Scientist: The target is an iron ABC transporter substrate-binding protein from Nostocales: MGNITFVKENQEVIAADGANLRQKALQNNIDIYKLFGKMMNCGGYGQCGCCVVEVVEGMENLSPRTDAENRLLKKKPENCRLACQTLVNGPVSVVTKP

The starting antibody Fv, numbered sequentially along each chain, is: VH: QVQLQESGPGLVKPSETLSLTCTVSGGSVSSSNSYWGWIRQPPGKGLEWIGSILGPTETAYNPSLKSRVTISVDTSKNQFSLKMNSMTAADTAVYYCARLEPMRVDSRFGDYVLVFHYWGQGTLVTVSS VL: QSALTQPPSVSGAPGQRVAISCTGSSADVLPGTYVHWYQQLPRTAPKLLIYGSSKRPSGVPDRFSGSQSGTSASLVITGLQPEDEADYFCQSIDFIDDEPVFGTGTKVTVL

A model of the two together, with the target as the first chain:
């Protein structure tokens, strides 16, 4: 159990271990998509890269990066994750739409 | 069907602001499933996306132009507009307005692709003293 | 930002086959998205030719076809006609950087 803190939205969300970050954001009306991802995205299958977040704290509490993340985020800072590929196993703070 | 028509000045002085308007007919600028965008093409060169708007407030802009571009919608006139500050000779181009809309493709999820399906005829804007 | 590279020109005689490539500068853009193609006849606005990498809108002849594999997409024109002489642009969307990306453009010349 741990809180997901969405820094821009000033909102904390309770998540059970293994919770999918994208699912928790959408369930709590957190706007994670930029303009073109809002109307068309891959639905969380790691194919488009439109669900990028920046991890400020709690990176150690997240599942390891996937092959999709390594491919799609190779030009992004190491603290960026795809929310759809990220499982939360403890407290974490993230910035949406970095 | 949907038709788009650019209007505005063809000549702009350096450092001044370009204002262009796109008038939409045969459809509504308020359509919730469509993005409205501006693309430009310098003479003899390729296409460059300037920016797009979804609804009255959600925008994205080309990062190289973002600091001087604003796109807005006027629903009462069924129009959307481009403002671009600090024009230089490098901004001389044909300016197109366009509708970027979802079109269905066969996929395992019934997915859509976003396509520039409707284009205005373009208006040449020359930046010159 | 990411760019889509196309050959500057290709040419063919009437009836021949020409192919136009569209290649991402990295693997990041094309594998996560679809590619669209536009035809631009002289002094006209671009017109949608292929969408979703391989779909033809109504009114586009079946001698135009598109495909995509990995970091590359291709437009093929078979049975080349004089009216196919135009500029052709590929286009995709970079969802990470939140922007449409156009190809550099290819001039097709009919000999």
């Amino acid at each position: 159990m741990g809180n997901i803190t969405f820094v821009k939205e000033n909102q904390e969300v309770i998540a059970a271990d293994g919770a999918n970050l994208r699912q928790k954001a959408l369930q709590n009306n957190i706007d994670i998509y930029k303009l073109f991802g809002k109307m068309m995205n891959c639905g969380g299958y790691g194919q488009c890269g439109c669900c990028v977040v920046e991890v400020v704290e709690g990176m150690e509490n997240l599942s390891p990066r996937t092959d999709a993340e390594n491919r799609l985020l190779k030009k992004k800072p190491e603290n960026c994750r795809l929310a759809c590929q990220t499982l939360v196993n403890g407290p974490v703070s993230v910035v949406t739409k970095p | 069907q949907v038709q788009l028509q650019e209007s505005g000045p063809g000549l702009v002085k350096p450092s001044e602001t370009l204002s262009l308007t796109c008038t939409v007919s045969g459809g509504s600028v308020s359509s919730s499933n469509s993005y409205w965008g501006w693309i430009r093409q310098p003479p003899g060169k390729g296409l460059e996306w300037i920016g797009s708007i979804l609804g009255p407030t959600e925008t994205a802009y080309n990062p190289s132009l973002k600091s001087r571009v604003t796109i807005s919608v006027d629903t009462s006139k069924n129009q959307f507009s481009l403002k671009m500050n600090s024009m230089t000779a490098a901004d001389t181009a044909v300016y197109y307005c366009a509708r970027l809309e979802p079109m269905r493709v066969d996929s395992r999820f019934g997915d859509y692709v976003l396509v520039f399906h409707y284009w205005g005829q373009g208006t040449l804007v020359t930046v010159s003293s | 930002q990411s760019a889509l590279t196309q050959p500057p020109s290709v040419s063919g005689a009437p009836g021949q086959r020409v192919a136009i490539s569209c290649t991402g500068s990295s693997a990041d853009v094309l594998p996560g998205t679809y590619v669209h193609w536009y035809q631009q006849l002289p002094r006209t606005a671009p017109k949608l030719l292929i969408y979703g990498s391989s779909k033809r809108p109504s009114g586009v002849p079946d001698r135009f076809s598109g495909s995509q594999s990995g970091t590359s997409a291709s437009l093929v024109i078979t049975g080349l006609q004089p009216e196919d002489e135009a500029d052709y642009f590929c286009q995709s969307i970079d969802f990470i950087d939140d922007e449409p990306v156009f190809g550099t453009g290819t001039k097709v010349t009919v000999l």

Colleague: All structures and binding changes here are computed, not measured in the lab.

Scientist: True or false: VH Ser52→Pro / VH Phe109→Ser / VL Ile93→Val is predicted to bind less tightly than the starting design, our reference.

Colleague: True, far less tightly. In the reference, VH Ser52 in CDR-H2 and VL Ile93 in CDR-L3 rest against the target's helical Phe36, while VH Phe109 in CDR-H3 only grazes its Tyr45. The variant has no reliable pose. Disturbing the fit around Phe36 is a plausible cause, but no single change can be blamed.

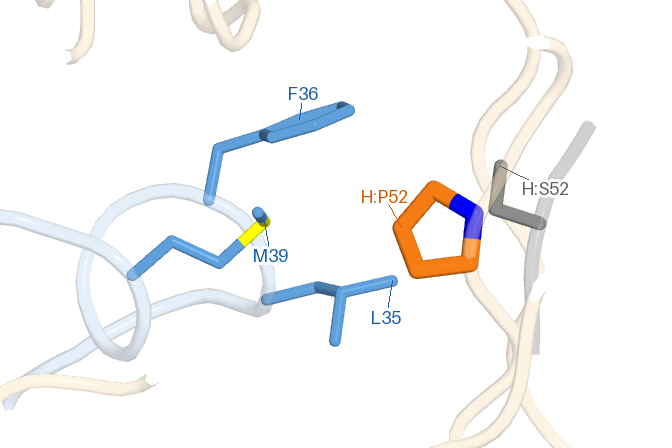
VH Ser52→Pro near target Leu35, Phe36 and Met39, with the old side chain gray, the new one orange and target residues blue. Dashes in these pictures mark polar contacts in a single prediction; the text counts only contacts that most of the models share.

Scientist: Does VL Pro31→Ile gain or lose predicted affinity?

Colleague: Neither, so the reference stays. This CDR-L1 proline skims the target's Gln47. Isoleucine reaches its Arg71 and Leu72, and VL Gly32 gains a backbone hydrogen bond with Gln47, yet these additions bring no clear benefit.

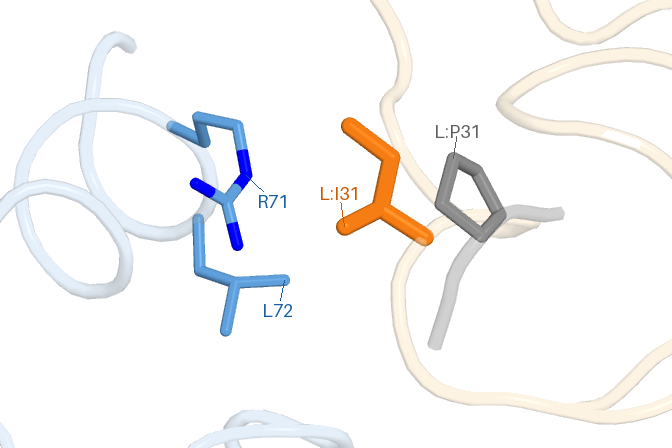
VL Pro31→Ile beside target Arg71 and Leu72.

Scientist: Could VH Tyr35→Asn weaken the interaction?

Colleague: Yes, it is predicted to. This CDR-H1 tyrosine lies against the target's Leu35, Phe36 and Met39 and hydrogen-bonds to the Leu35 backbone. The variant's placement is uncertain, but asparagine is probably too short and polar to do both jobs.

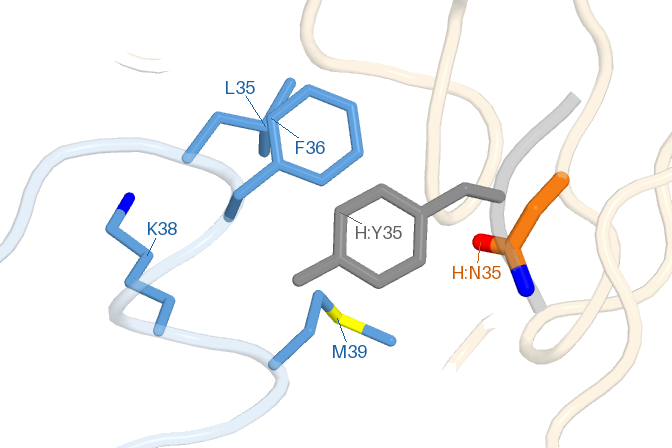
VH Tyr35→Asn with target Leu35, Phe36, Lys38 and Met39.

Scientist: True or false: VL Gly32→Ala / VL Ile93→Arg lowers predicted affinity.

Colleague: True, and no dependable pose emerges. VL Gly32 sits at the fringe, by the target's Gln47 and Cys48, whereas VL Ile93 contacts its Phe36. Burying a charge in that hydrophobic spot may be costly, though the two changes aren't separated.

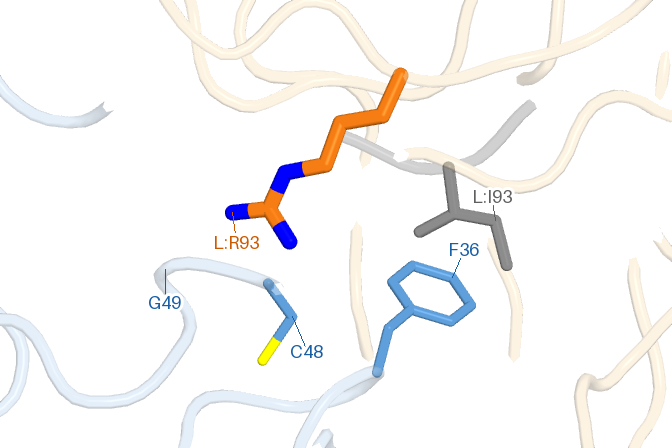
VL Ile93→Arg, overlaid on the reference pose, with target Phe36, Cys48 and Gly49.

Scientist: Which way does modelled affinity go with VH Leu114→Arg?

Colleague: It falls. This CDR-H3 leucine nestles against the target's Met40. The variant can't be placed with confidence, but a long, charged side chain likely suits that greasy surface poorly.

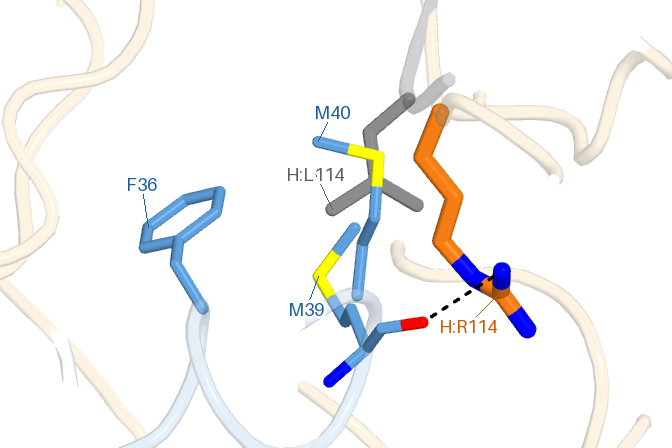
VH Leu114→Arg near target Phe36, Met39 and Met40.

Scientist: Could VL Phe95→Pro weaken binding?

Colleague: Yes, the predicted loss is large. This CDR-L3 ring spans the target's Phe36, Gly37, Cys48 and Cys50. Proline offers less reach and constrains the backbone, so it may both leave a gap and distort the loop. There is no trustworthy pose to confirm either.

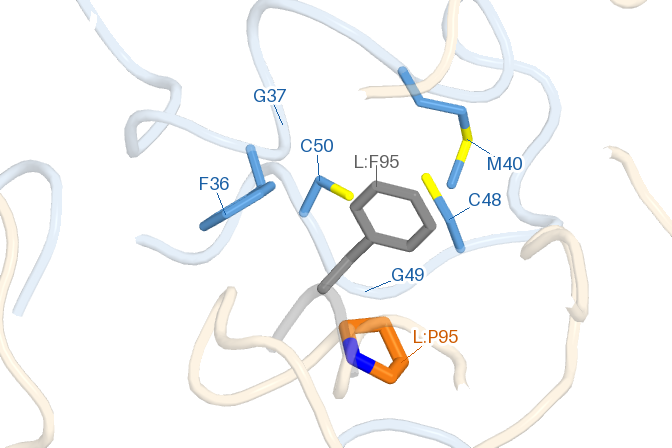
VL Phe95→Pro with target Phe36, Gly37, Met40 and Cys48 to Cys50.

Scientist: True or false: VH Tyr112→Val is expected to bind less tightly than the reference.

Colleague: False; it is predicted to bind more tightly and becomes the reference. This CDR-H3 tyrosine brushes the target's Met40, and valine lightly touches both Met39 and Met40. VH Leu114 shifts from Met40 to Met39, VL Ile96 gains a backbone hydrogen bond to target Lys34, and VL Asp28 loses its salt bridge with target Lys74. Removing bulk may let the interface resettle, since valine's own contacts explain little.

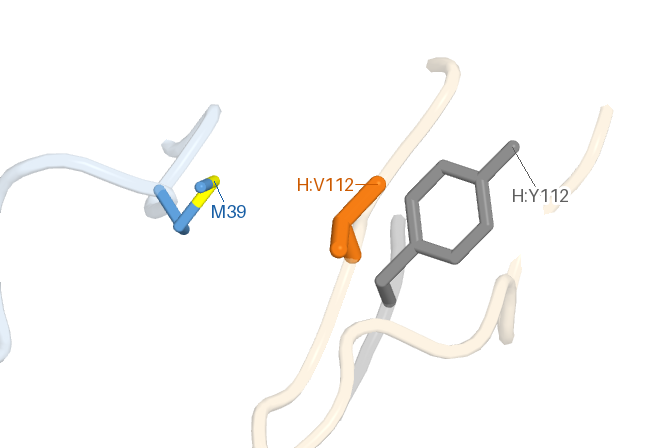
VH Tyr112→Val beside target Met39.

Scientist: Does VH Leu114→Ala / VL Ile93→Phe / VL Ile96→Val gain or lose affinity?

Colleague: It gains predicted affinity, and all three changes carry forward. VH Leu114 meets the target's Phe36 and Met39, whereas alanine meets Met40. VL Phe93 keeps the Phe36 contact and adds Met40. In CDR-L3, VL Val96 keeps target Gly49 and Lys76, trades Leu72 for Val52 and Leu73, and drops the Lys34 hydrogen bond. VH Tyr35 also gains a bond to the Phe36 backbone. Shrinking one side chain while enlarging another may improve the hydrophobic fit, but the credit is shared.

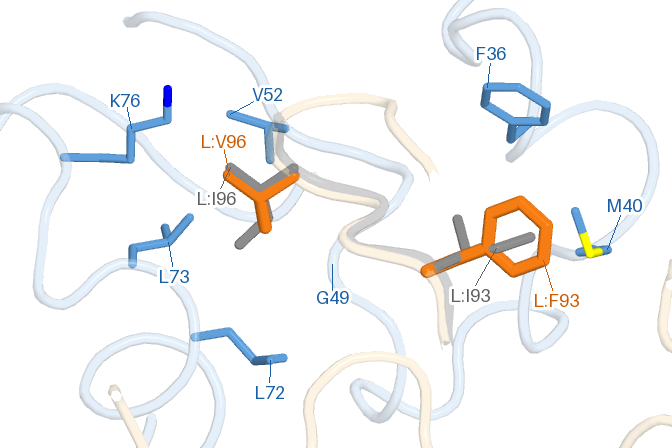
VL Ile96→Val and VL Ile93→Phe with target residues including Phe36, Met40, Val52 and Leu73.

Scientist: Could VL Phe95→Leu / VL Pro100→Ala weaken the interaction?

Colleague: Unlikely; it is predicted to strengthen it, giving a new reference. Leucine retains the ring's contacts with target Phe36, Met40 and Cys48, but not Cys50. Alanine, also in CDR-L3, touches Phe36 as proline does. VH Tyr35 loses its recent hydrogen bond, so the contacts don't explain the gain. Evidently VL position 95 needn't be aromatic, at least in this pairing.

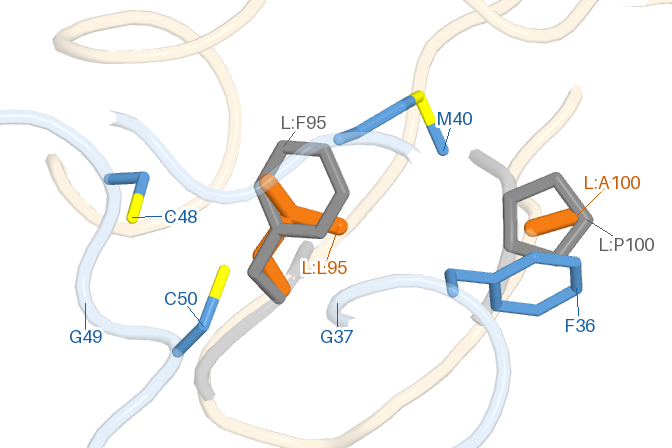
VL Phe95→Leu and VL Pro100→Ala with target residues including Phe36, Met40, Cys48 and Cys50.

Scientist: True or false: VH Tyr35→Arg / VH Ser52→Gly / VL Phe93→Met reduces modelled binding.

Colleague: True, by a wide margin. Arginine keeps tyrosine's hydrogen bond and its contacts with target Leu35 and Met39, but loses Phe36. Glycine also gives up Phe36, merely skirting Leu35, while methionine preserves the Phe36 and Met40 contacts. Uncovering Phe36 is the likeliest explanation, though this step isolates no change.

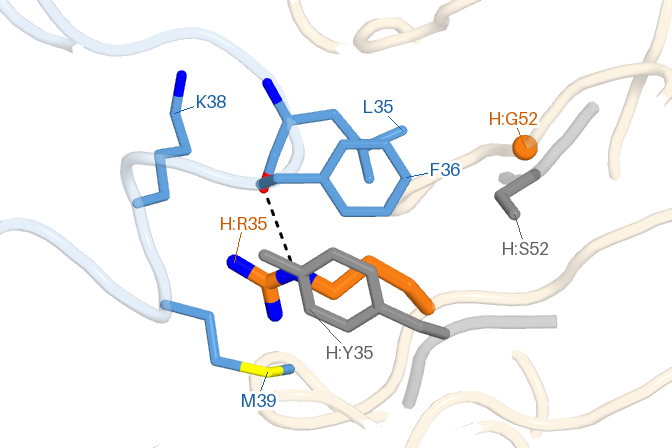
VH Tyr35→Arg and VH Ser52→Gly with target Leu35, Phe36, Lys38 and Met39.

Scientist: Is VH Asp111→Arg expected to gain or lose affinity?

Colleague: To gain, and it joins the reference. This CDR-H3 aspartate has no stable contact. Arginine hydrogen-bonds to the target's Met40 backbone and to Gln47, and lies against Cys42. VH Tyr35 adds bonds to the Phe36 and Met39 backbones, although VH Leu100 leaves Phe36 and VL Leu95 leaves Cys48. Arginine probably suits this spot because it can reach polar partners beyond the hydrophobic patch.

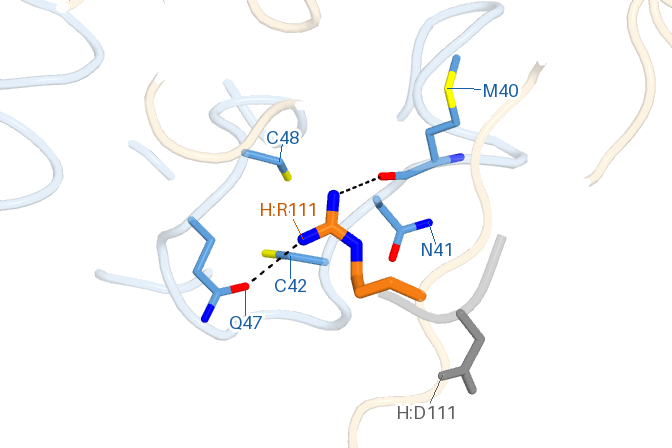
VH Asp111→Arg with target Met40, Asn41, Cys42, Gln47 and Cys48.

Scientist: Could VL Gly32→Asn weaken binding?

Colleague: Unlikely; predicted binding stays similar, and glycine remains. Asparagine turns a glancing contact with target Gln47 into a firmer one. This CDR-L1 position apparently has room for a side chain but gains little from it.

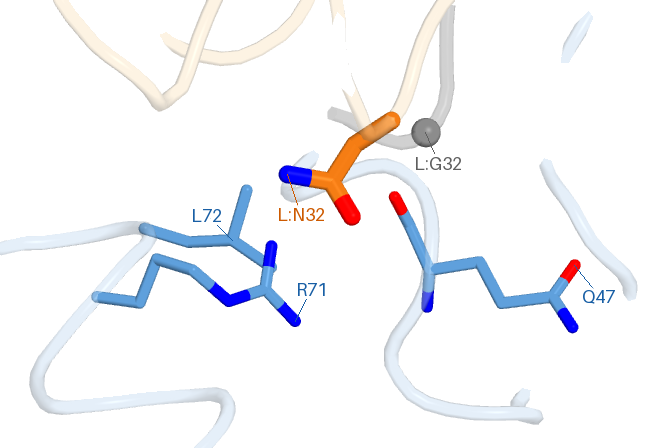
VL Gly32→Asn near target Gln47, Arg71 and Leu72.

Scientist: True or false: VL Ala100→Leu is predicted to bind less tightly.

Colleague: False; binding comes out roughly equal, so alanine stays. Both residues touch target Phe36, and the extra bulk finds no new partner.

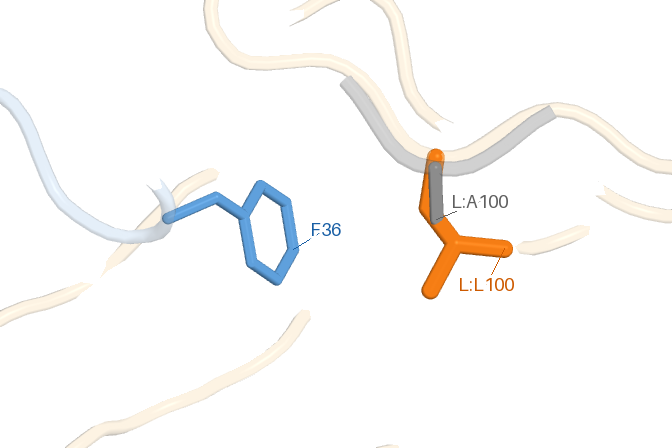
VL Ala100→Leu beside target Phe36.

Scientist: Does VL Pro31→Leu gain or lose affinity?

Colleague: Neither in the predictions, so the reference stands. Proline now lightly touches target Gln47, Arg71 and Leu72, while leucine leans on Arg71. As with isoleucine, more packing at this edge seems to matter little.

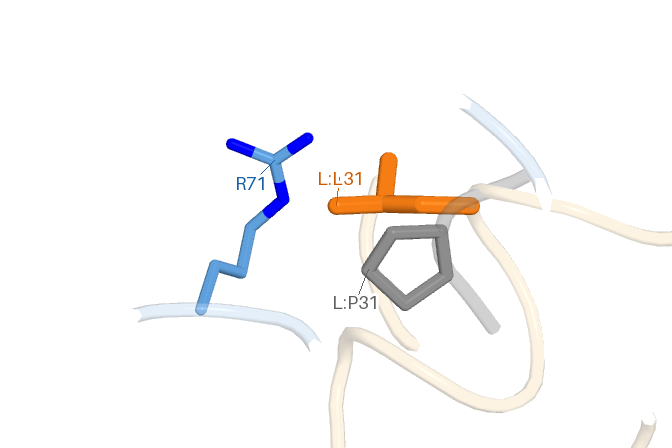
VL Pro31→Leu beside target Arg71.

Scientist: Could VL Val96→Ile weaken the interaction?

Colleague: Unlikely; modelled affinity is about the same, and valine stays. Restoring isoleucine keeps the contact with target Gly49 and swaps Lys76 for Leu72. Either branched side chain appears to fit.

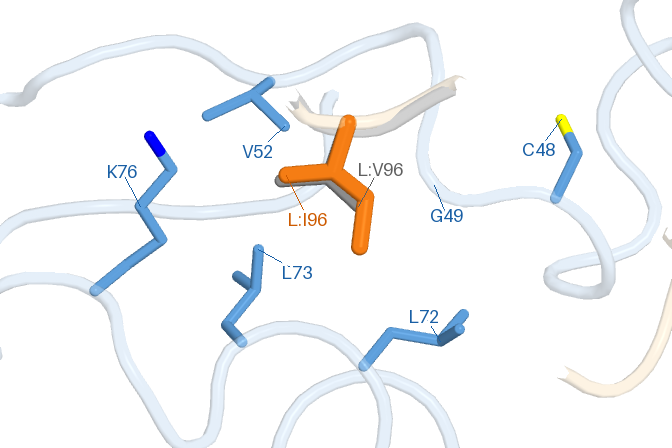
VL Val96→Ile with target residues including Gly49, Leu72 and Lys76.

Scientist: Which design is best overall?

Colleague: The one carrying VH Asp111→Arg / Tyr112→Val / Leu114→Ala and VL Ile93→Phe / Phe95→Leu / Ile96→Val / Pro100→Ala. It has a confidently modelled interface and is predicted to bind far better than the start: VH: QVQLQESGPGLVKPSETLSLTCTVSGGSVSSSNSYWGWIRQPPGKGLEWIGSILGPTETAYNPSLKSRVTISVDTSKNQFSLKMNSMTAADTAVYYCARLEPMRVDSRFGRVVAVFHYWGQGTLVTVSS VL: QSALTQPPSVSGAPGQRVAISCTGSSADVLPGTYVHWYQQLPRTAPKLLIYGSSKRPSGVPDRFSGSQSGTSASLVITGLQPEDEADYFCQSFDLVDDEAVFGTGTKVTVL

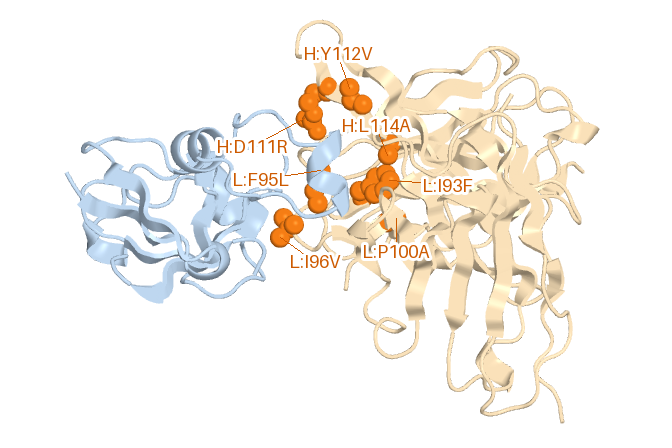
The final complex, with the target pale blue, the binder pale orange and side chains that differ from the start as orange spheres.

Scientist: What does this target want from a binder?

Colleague: The predictions favor a close hydrophobic fit around its Leu35, Phe36, Met39 and Met40. VH Tyr35 supplies a ring and backbone hydrogen bonds, while VH Trp49, VH Ser52, VL Phe93 and VL Leu95 surround Phe36. Compact nonpolar residues suit VH 112 and 114, and a long hydrogen-bond donor suits VH 111.

Polar contacts complete the model, though no step tests them directly. VH Glu58, VL Asp28 and VL Asp97 pair with target Lys38, Lys74 and Lys76 respectively, and VL Asp98 bonds to the Leu35 and Phe36 backbone.

Larger side chains at VL 31, 32, 96 and 100 bring little predicted benefit. The predictions argue against replacing VH Tyr35, putting proline at VL 95, or pushing arginine into the hydrophobic patch, as at VH 114.